The target is uL18, a protein of the large ribosomal subunit. The site is the exposed face of a small β-sheet, together with its loops and a neighboring arginine-rich helix.

Target sequence: MISKPDKNKTRQRRHARVRGKISGTAERPRLNVYRSNKNIYAQVIDDVEGVTLASASTLDSEVKGNNKTEKAASVGEVVAKRAAEKKIVDVVFDRGGYLYHGRVQALAEAARENGLKF

Starting binder, a helical minibinder of 90 residues: SPEEEAEDEEYADDRLALMAGLFGGNKALRRSMKQLLLSWIRAPSAPSEEEVLAGVRRIAAEFGVTDPQTITAMITHMGQFADLLEEDRQ

Here is the predicted structure of the unmutated complex.
């Protein structure tokens, strides 16, 4: 029987993704986006201190929408408002390797409309 | 196997490092979160969204974590991991 890909290779890919490359600071935190088939997640991260300053996702009860794109926009709005509570305006956008369209675009545009600059 | 168990623990530690600031130096909290991650890694299927929420909220309650932003950040990290596990099995 032909075997599936090696588990060690799969685990190595997972470890590589955990070690992401874009770095945020307290003055200009990183707006990170992770998109899965079911959900979309946004975080505003100070990578120097290792702290998430604001976050939102489609698991959050405040996120609303009739479809995935509307929910992604809601995530962008919510994370931007939470960042504003901490006086965060300037961020470095880290789209996580995703193309700038669809849900990622909807999230980013809503974040900008609600006060984040990137 | 012992090699696979060691890789699972290393992977869990790498995930926990991304959220280390949320533990506030509470080693027992970190250990409980690690055991939750390991239980998901070693399970035959990824946790459901309800299992993610319940697991995080149970641990937060156990350790007196009440700050909504901290709980939301824990859910965000653990939810991302759960989705990653599900997609790796496809």
């Amino acid at each position: 029987m032909i075997s599936k890909p090696d588990k060690n290779k799969t685990r190595q890919r997972r470890h590589a993704r955990v070690r992401g490359k874009i770095s945020g600071t307290a003055e200009r935190p990183r707006l990170n986006v992770y998109r899965s088939n079911k959900n979309i997640y946004a975080q505003v991260i100070d990578d120097v201190e290792g702290v998430t300053l604001a976050s939102a996702s489609t698991l959050d009860s405040e996120v609303k929408g009739n479809n995935k794109t509307e929910k992604a926009a809601s995530v962008g709005e919510v994370v931007a408002k939470r960042a504003a509570e901490k006086k965060i305006v300037d961020v470095v956008f880290d789209r996580g390797g995703y193309l700038y369209h669809g849900r990622v675009q909807a999230l980013a545009e809503a974040a900008r409309e609600n006060g984040l600059k990137f | 196997s012992p090699e696979e168990e060691a890789e699972d623990e290393e992977y869990a530690d790498d995930r926990l490092a991304l959220m280390a600031g949320l533990f506030g130096g509470n080693k027992a909290l970190r250990r409980s979160m690690k055991q939750l991650l390991l239980s998901w890694i070693r399970a035959p299927s990824a946790p459901s969204e309800e299992e993610v929420l319940a697991g995080v909220r149970r641990i937060a309650a156990e350790f007196g974590v009440t700050d909504p932003q901290t709980i939301t950040a824990m859910i965000t990290h653990m939810g991302q991991f759960a989705d990653l596990l599900e997609e790796d099995r496809q």

Every structure here is modeled, and every statement about binding is a prediction drawn from the modeled interface, not a measurement.

At the start, the binder lays helix 4 across the sheet, with its T76, Q80 and D83 gathered around target Y41. Helix 1 runs beside the target's basic helix, near R11 and R14, and helix 3 reaches target N39 through binder E49. Mutations always refer to the binder, and each variant is compared with the parent sequence, the best design up to that point.

With F63H, predicted binding to the target rises. Neither side chain at this helix 3 position keeps a contact with uL18, so the contacts do not explain the gain. H63 becomes part of the parent sequence.

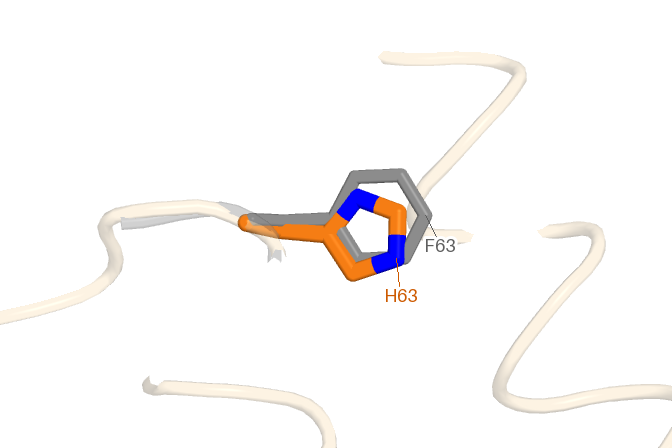
F63H, with the old side chain in gray and the new one in orange; target residues, blue in close-ups, are too distant to appear here. These views use one predicted model apiece and draw its polar contacts as dashes; the text goes by what most predictions agree on, which may be fewer bonds.

E7Q/L18F/G79D is predicted to be strongly affinity-reducing. In the parent sequence, E7 and L18 on helix 1 only graze target R11 and G50, while the backbone of G79 on helix 4 hydrogen-bonds to target Y41. The variant cannot be placed reliably. A carboxylate pressed against an aromatic surface is a plausible cause, though any of the three mutations could contribute.

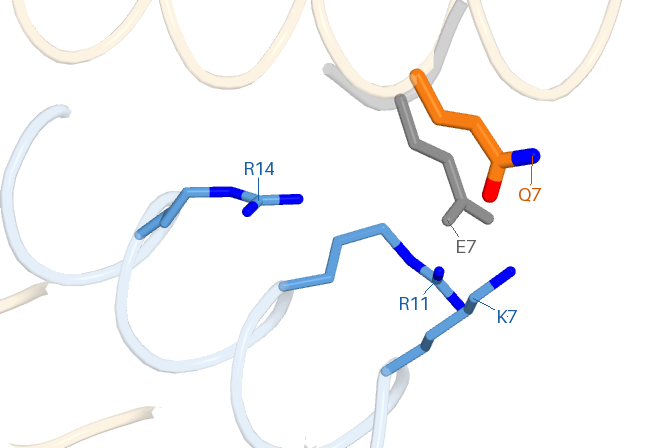
E7Q near target K7, R11 and R14, with the variant superimposed on the parent's pose.

Consider L18H/I75M/Q80Y: it badly hurts modeled binding. Binder L18 is marginal, but I75 rests on target L59 and Q80 lies against target Y34 and Y41. With all three replaced, no well-defined complex emerges. The helix 4 face may not accommodate the reshaped side chains, but their separate effects are unknown.

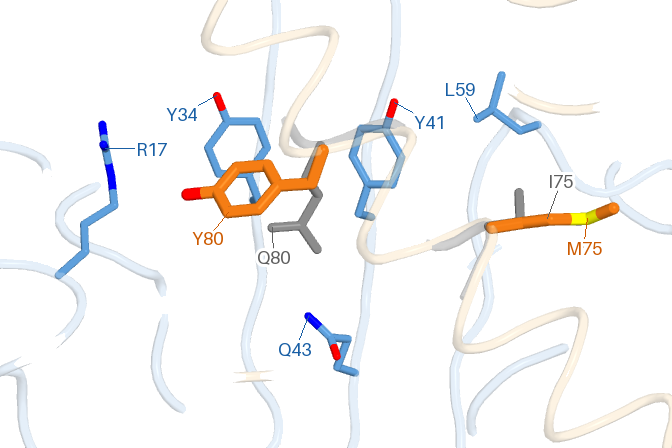
Q80Y and I75M overlaid on the parent's pose, with target Y34, Y41, Q43 and L59.

L18Q is expected to lower affinity. Glutamine brushes target G50 just as leucine does. Farther away, binder E7 settles against target R11 and binder Q69 loses a hydrogen bond to target E85, but nothing at position 18 itself accounts for the decline.

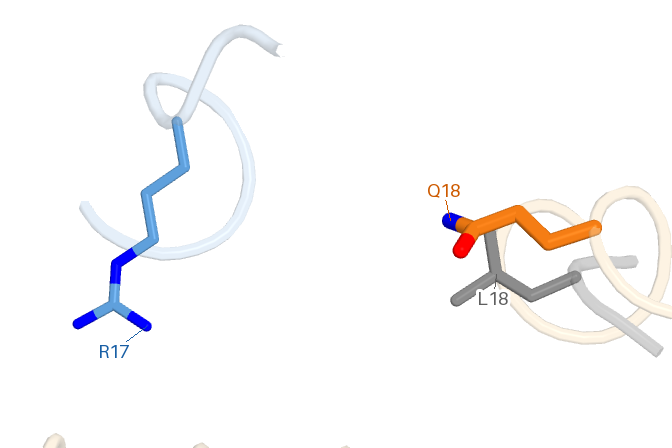
L18Q, shown with target R17.

On making P44Y/A73L/D83F, modeled binding drops sharply. Binder P44 lies in a loop with no lasting target contact, A73 sits against target T52, and D83 hydrogen-bonds to target S36, N39 and Y41. The variant finds no dependable orientation. Phenylalanine cannot make the aspartate's hydrogen bonds, and leucine may crowd a spot that suits alanine, so there are at least two likely causes.

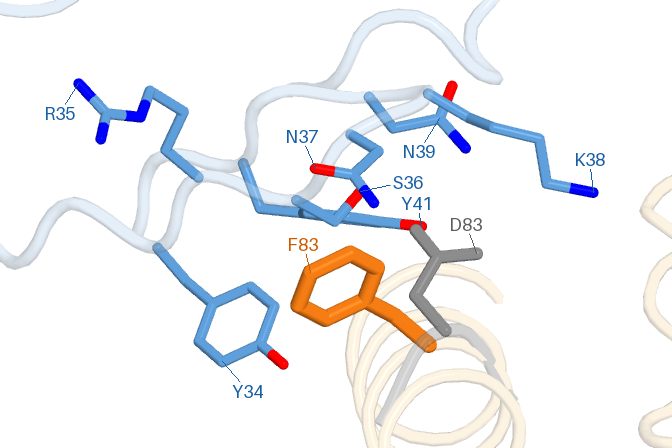
D83F superimposed on the parent's pose, among target Y34, S36, N39 and Y41.

Y11W comes out as affinity-reducing in the model. Both rings lie against target R14, but elsewhere the binder loses the backbone hydrogen bond from G21 to target G50, the packing of A73 against target T52, and the hydrogen bond from T76 to target S55. The bulkier indole on helix 1 may keep its local partner at the price of unsettling the rest.

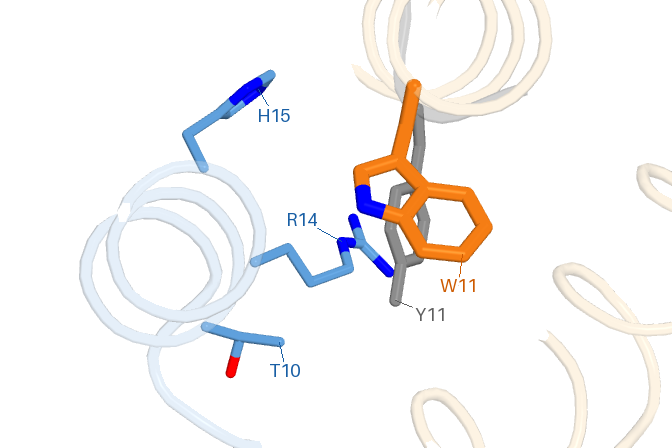
Y11W beside target T10, R14 and H15.

Take T72Q: it greatly weakens predicted binding. Binder T72, on helix 4, sits lightly against target S55, D60 and R82, and with glutamine there the binder has no convincing placement. A light contact need not mean spare room, and the longer side chain may simply not fit.

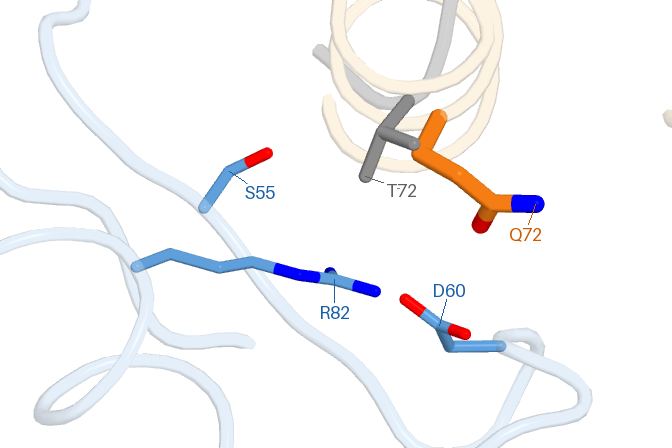
T72Q with target S55, D60 and R82.

P44M/E49T/D88Y is expected to reduce affinity. The new methionine just reaches target M1, and the tyrosine at the end of helix 4 lies against target T10 and R14, where the aspartate only skimmed T10. Meanwhile, binder E49 gives up its hydrogen bond to target N39 and its packing against L59, leaving a threonine in glancing contact with target K38 and L59. The loss on helix 3 may outweigh the added aromatic packing.

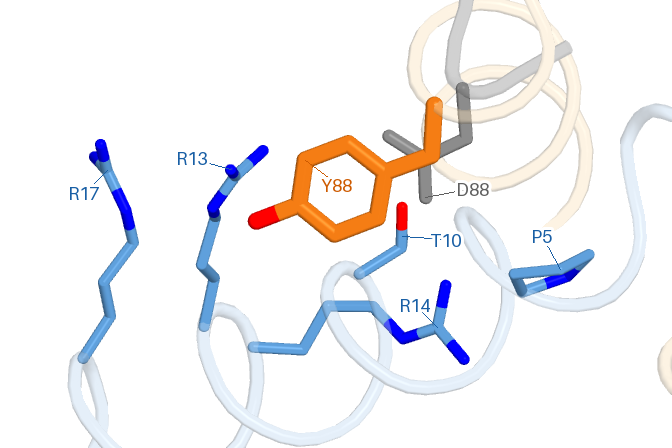
D88Y near target T10, R13, R14 and R17.

With R42N/A73M/E87D, computed binding falls steeply. Binder R42, on helix 2, has no regular partner on the target, but A73 meets target T52, and E87 rests on target S36 while hydrogen-bonding to the backbone of N37. The variant's position is too uncertain to assign new contacts. Aspartate may fall short of that loop, and a large residue at position 73 again accompanies a large loss, although neither effect is isolated.

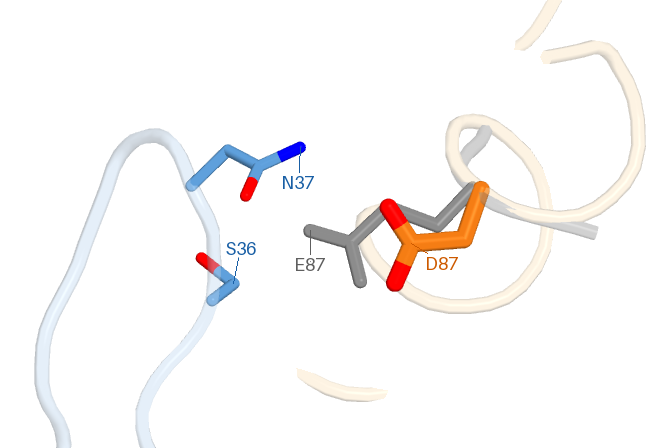
E87D laid over the parent's pose, beside target S36 and N37.

D83E is predicted to be affinity-reducing. The parent's aspartate nestles among target S36, N39 and Y41 and hydrogen-bonds to each, whereas the glutamate variant yields no trustworthy arrangement. Since the charge is unchanged, geometry is the likely issue: an extra methylene could carry the carboxylate past its partners.

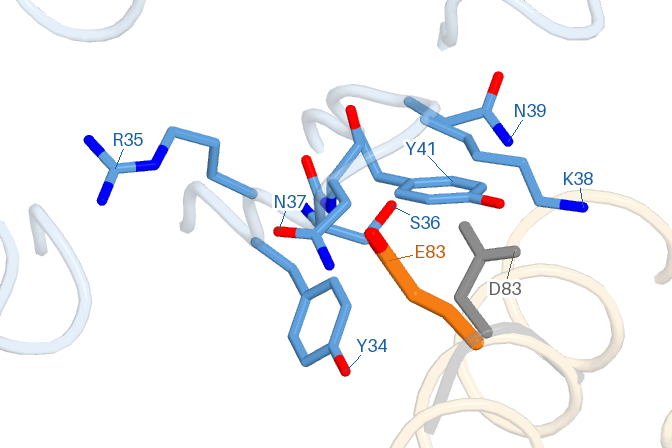
D83E overlaid on the parent's pose, with target Y34, S36, N39 and Y41.

Now E10W/E49I/Q80L: it hurts modeled binding. On helix 1, tryptophan abandons the contact that binder E10 made with target H15. Isoleucine at 49 still touches target L59 but cannot hydrogen-bond to N39, and leucine at 80 lies on target Y34 and Y41 much as glutamine did. Binder L84 picks up target Y34, while I75 leaves target L59 and T76 loses its packing on target Q43 and its bond to S55. These hydrophobic replacements seem to cost more than they add.

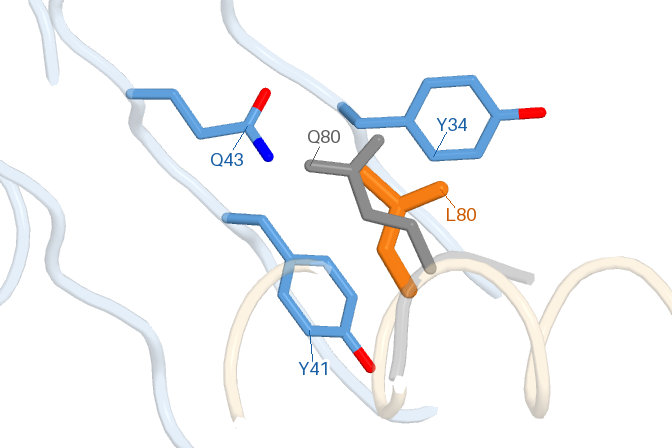
Q80L with target Y34, Y41 and Q43.

L18Q/L53I/T76I is expected to raise affinity substantially. Binder Q18 now hydrogen-bonds to target K21, and I53 on helix 3 reaches target L59, where leucine had no stable contact. At position 76, threonine lay against target Y41, Q43 and S55 and hydrogen-bonded to S55; isoleucine lies against Y34, Y41 and Q43, giving the tyrosine rings a wholly nonpolar neighbor.

The binder also shifts on the target. Its G21 gains a backbone hydrogen bond with target E49, and its own E49 trades packing on target L59 for hydrogen bonds to target S36 and Y41. Binder Q69 lets go of target E85 and K86. Because L18Q alone was unfavorable, the gain probably depends on the other mutations or on the combination and its new seating. All three enter the parent sequence.

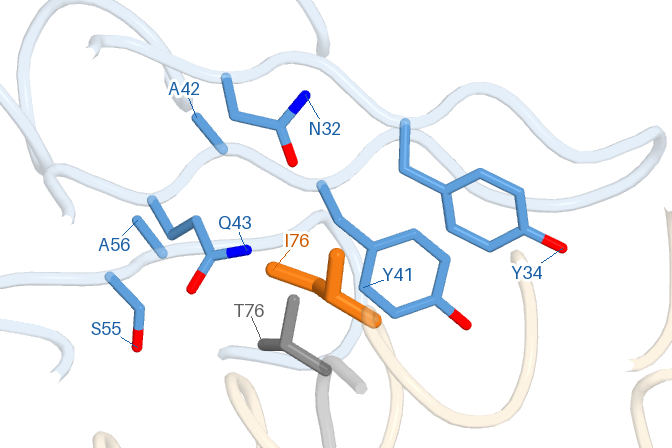
T76I among target Y34, Y41, Q43 and S55.

With Q80R, predicted binding drops a long way. In the new parent sequence, Q80 hydrogen-bonds to target N32 and rests on Y34. Arginine keeps both interactions and adds a bond to the backbone of target V33, yet binder G21 loses its backbone pairing with target E49 and G50. Making room for the longer side chain may pull that distant anchor loose.

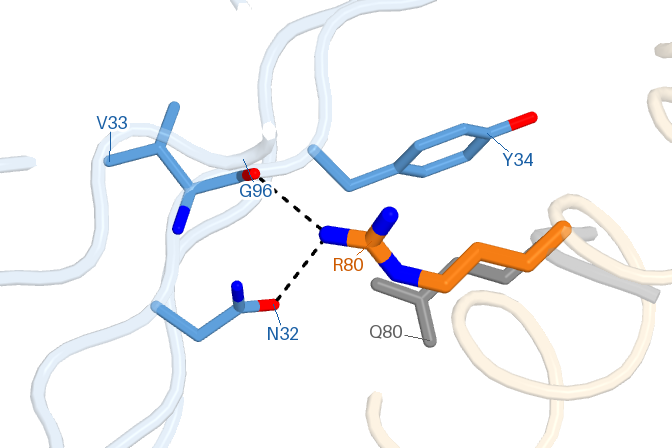
Q80R with target N32, V33, Y34 and G96.

The model finds T72N/H77K/G79L affinity-reducing. Binder T72 simply rested on target S55, while asparagine adds hydrogen bonds to S55, S57 and the backbone of A56. Leucine at 79 replaces glycine's backbone bond to target Y34 with packing on Y34 and Y41. Binder E4 and D8 also gain salt bridges to target R11 and R14, and D88 gains a backbone bond to target R13. Against all this, binder H77, which lightly met target Q43, I45 and T52, becomes a lysine close to target R30. Repulsion between those positive charges is a plausible reason for the net loss.

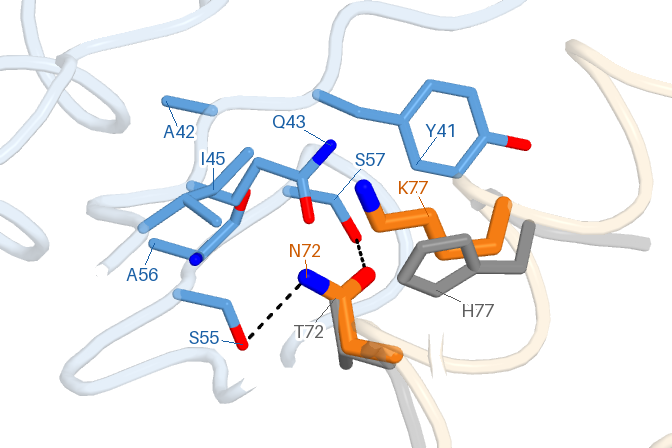
T72N and H77K, with target Q43, I45, S55, A56 and S57.

Turn to I76E: it severely damages predicted binding. The parent's isoleucine sits against target Y34, Y41 and Q43, and with glutamate no clear binding mode remains. This position has held both threonine and isoleucine, but a carboxylate would probably have to shed water with no positive partner to repay the cost.

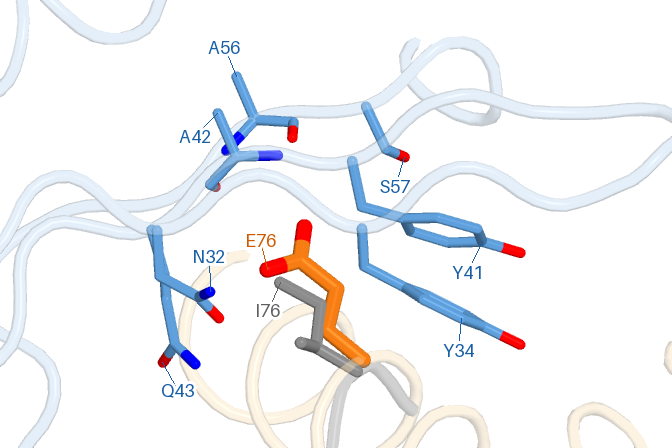
I76E superimposed on the parent's pose, near target N32, Y34, Y41 and Q43.

E7L/E87D/Q90F is expected to lower affinity. Binder position 7 stays peripheral, exchanging faint contacts with target K7 and R14 for equally faint ones with R11 and Q12. At the binder's C-terminus, phenylalanine lies on target R17, where glutamine only brushed K9, and binder E10 gains contact with target H15. However, shortening E87 removes its salt bridge to target R17 and its backbone bond to R13. The new packing may be a poor substitute for that charge pair.

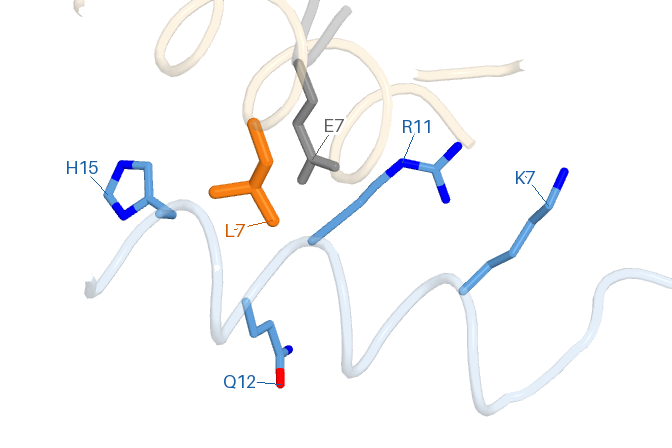
E7L beside target K7, R11, Q12 and H15.

On making E49L, modeled binding falls heavily. Binder E49 hydrogen-bonds to target S36, N39 and Y41, the same polar cluster that binder D83 served before the shift. A leucine side chain can make none of these bonds, and the variant does not settle into a reliable complex. The carboxylate appears to fasten helix 3 to this edge of the sheet.

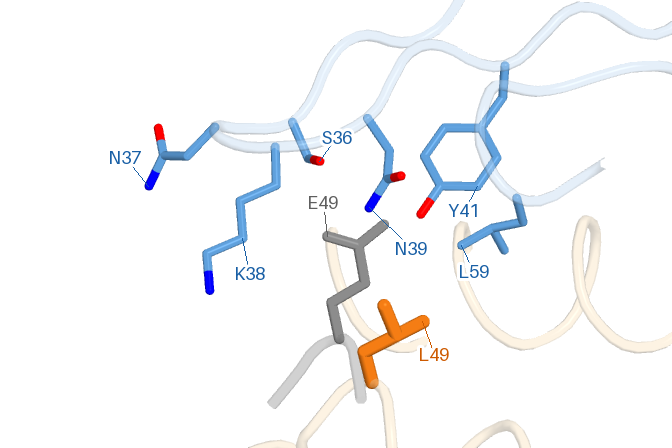
E49L with target S36, N39, Y41 and L59.

G79L is predicted to be affinity-enhancing. Glycine offered target Y34 a backbone hydrogen bond, whereas leucine covers both Y34 and Y41, presumably extending the nonpolar patch beside binder I76. Seen alone, the mutation suggests that the loss with T72N/H77K/G79L came from one or both of its companions. It also hints that charge mattered more than size in G79D, though that was tried with other mutations and before the shift. L79 is kept.

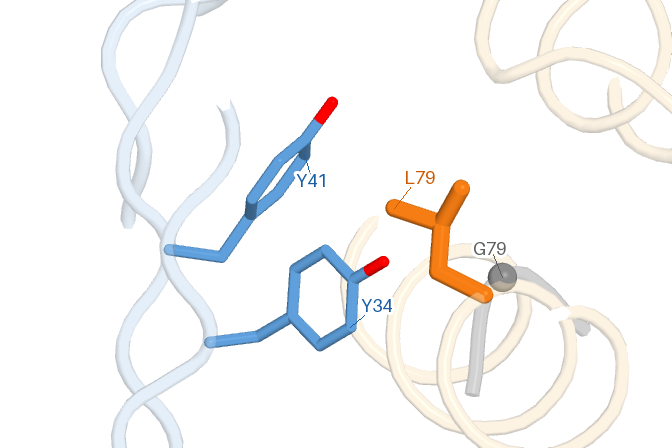
G79L with target Y34 and Y41.

The best design overall carries L18Q/L53I/F63H/T76I/G79L. It is predicted to bind far better than the starting binder, and its interface is modeled with confidence.

Final sequence: SPEEEAEDEEYADDRLAQMAGLFGGNKALRRSMKQLLLSWIRAPSAPSEEEVIAGVRRIAAEHGVTDPQTITAMIIHMLQFADLLEEDRQ

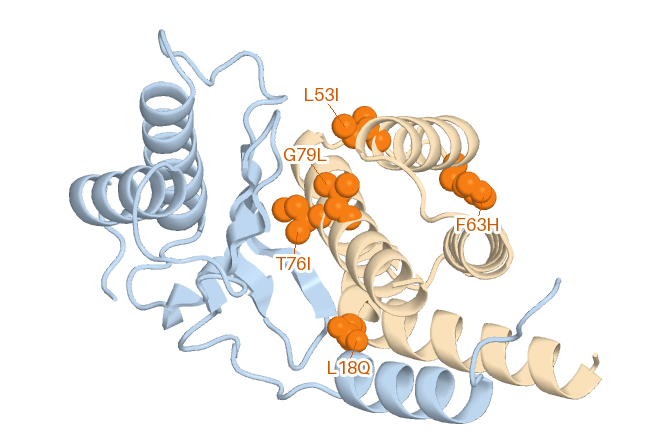
The whole final complex, with the target in pale blue, the binder in pale orange and the side chains that differ from the start as orange spheres.

For this face of uL18, the predictions favor a nonpolar center held in place by polar contacts. On helix 4, binder I75, I76 and L79 supply aliphatic side chains to the patch formed by target Y34, Y41 and Q43, while I53 on helix 3 covers target L59. Around them, the model prefers glutamate at binder position 49 for target S36, N39 and Y41, and glutamine at 80 for target N32, with D83 hydrogen-bonding to target Y34. Acidic residues suit the basic helix: binder E4 pairs with target K7, E87 with R17, and D88 with R14 and R17. Binder Y11 against target R14, and the backbone pairing of binder G21 and L22 with the target's E49–G50 segment, also look worth preserving.

The predictions argue against a negative charge at binder position 76, a hydrophobic residue at 49, and larger side chains at 11, 72 and 80. Less directly, since the evidence comes from combined mutations, they discourage bulk at 73, a positive charge at 77, an acid at 79 and a shorter acid at 87. An added local contact tends to pay in these models only when the anchors elsewhere stay in place.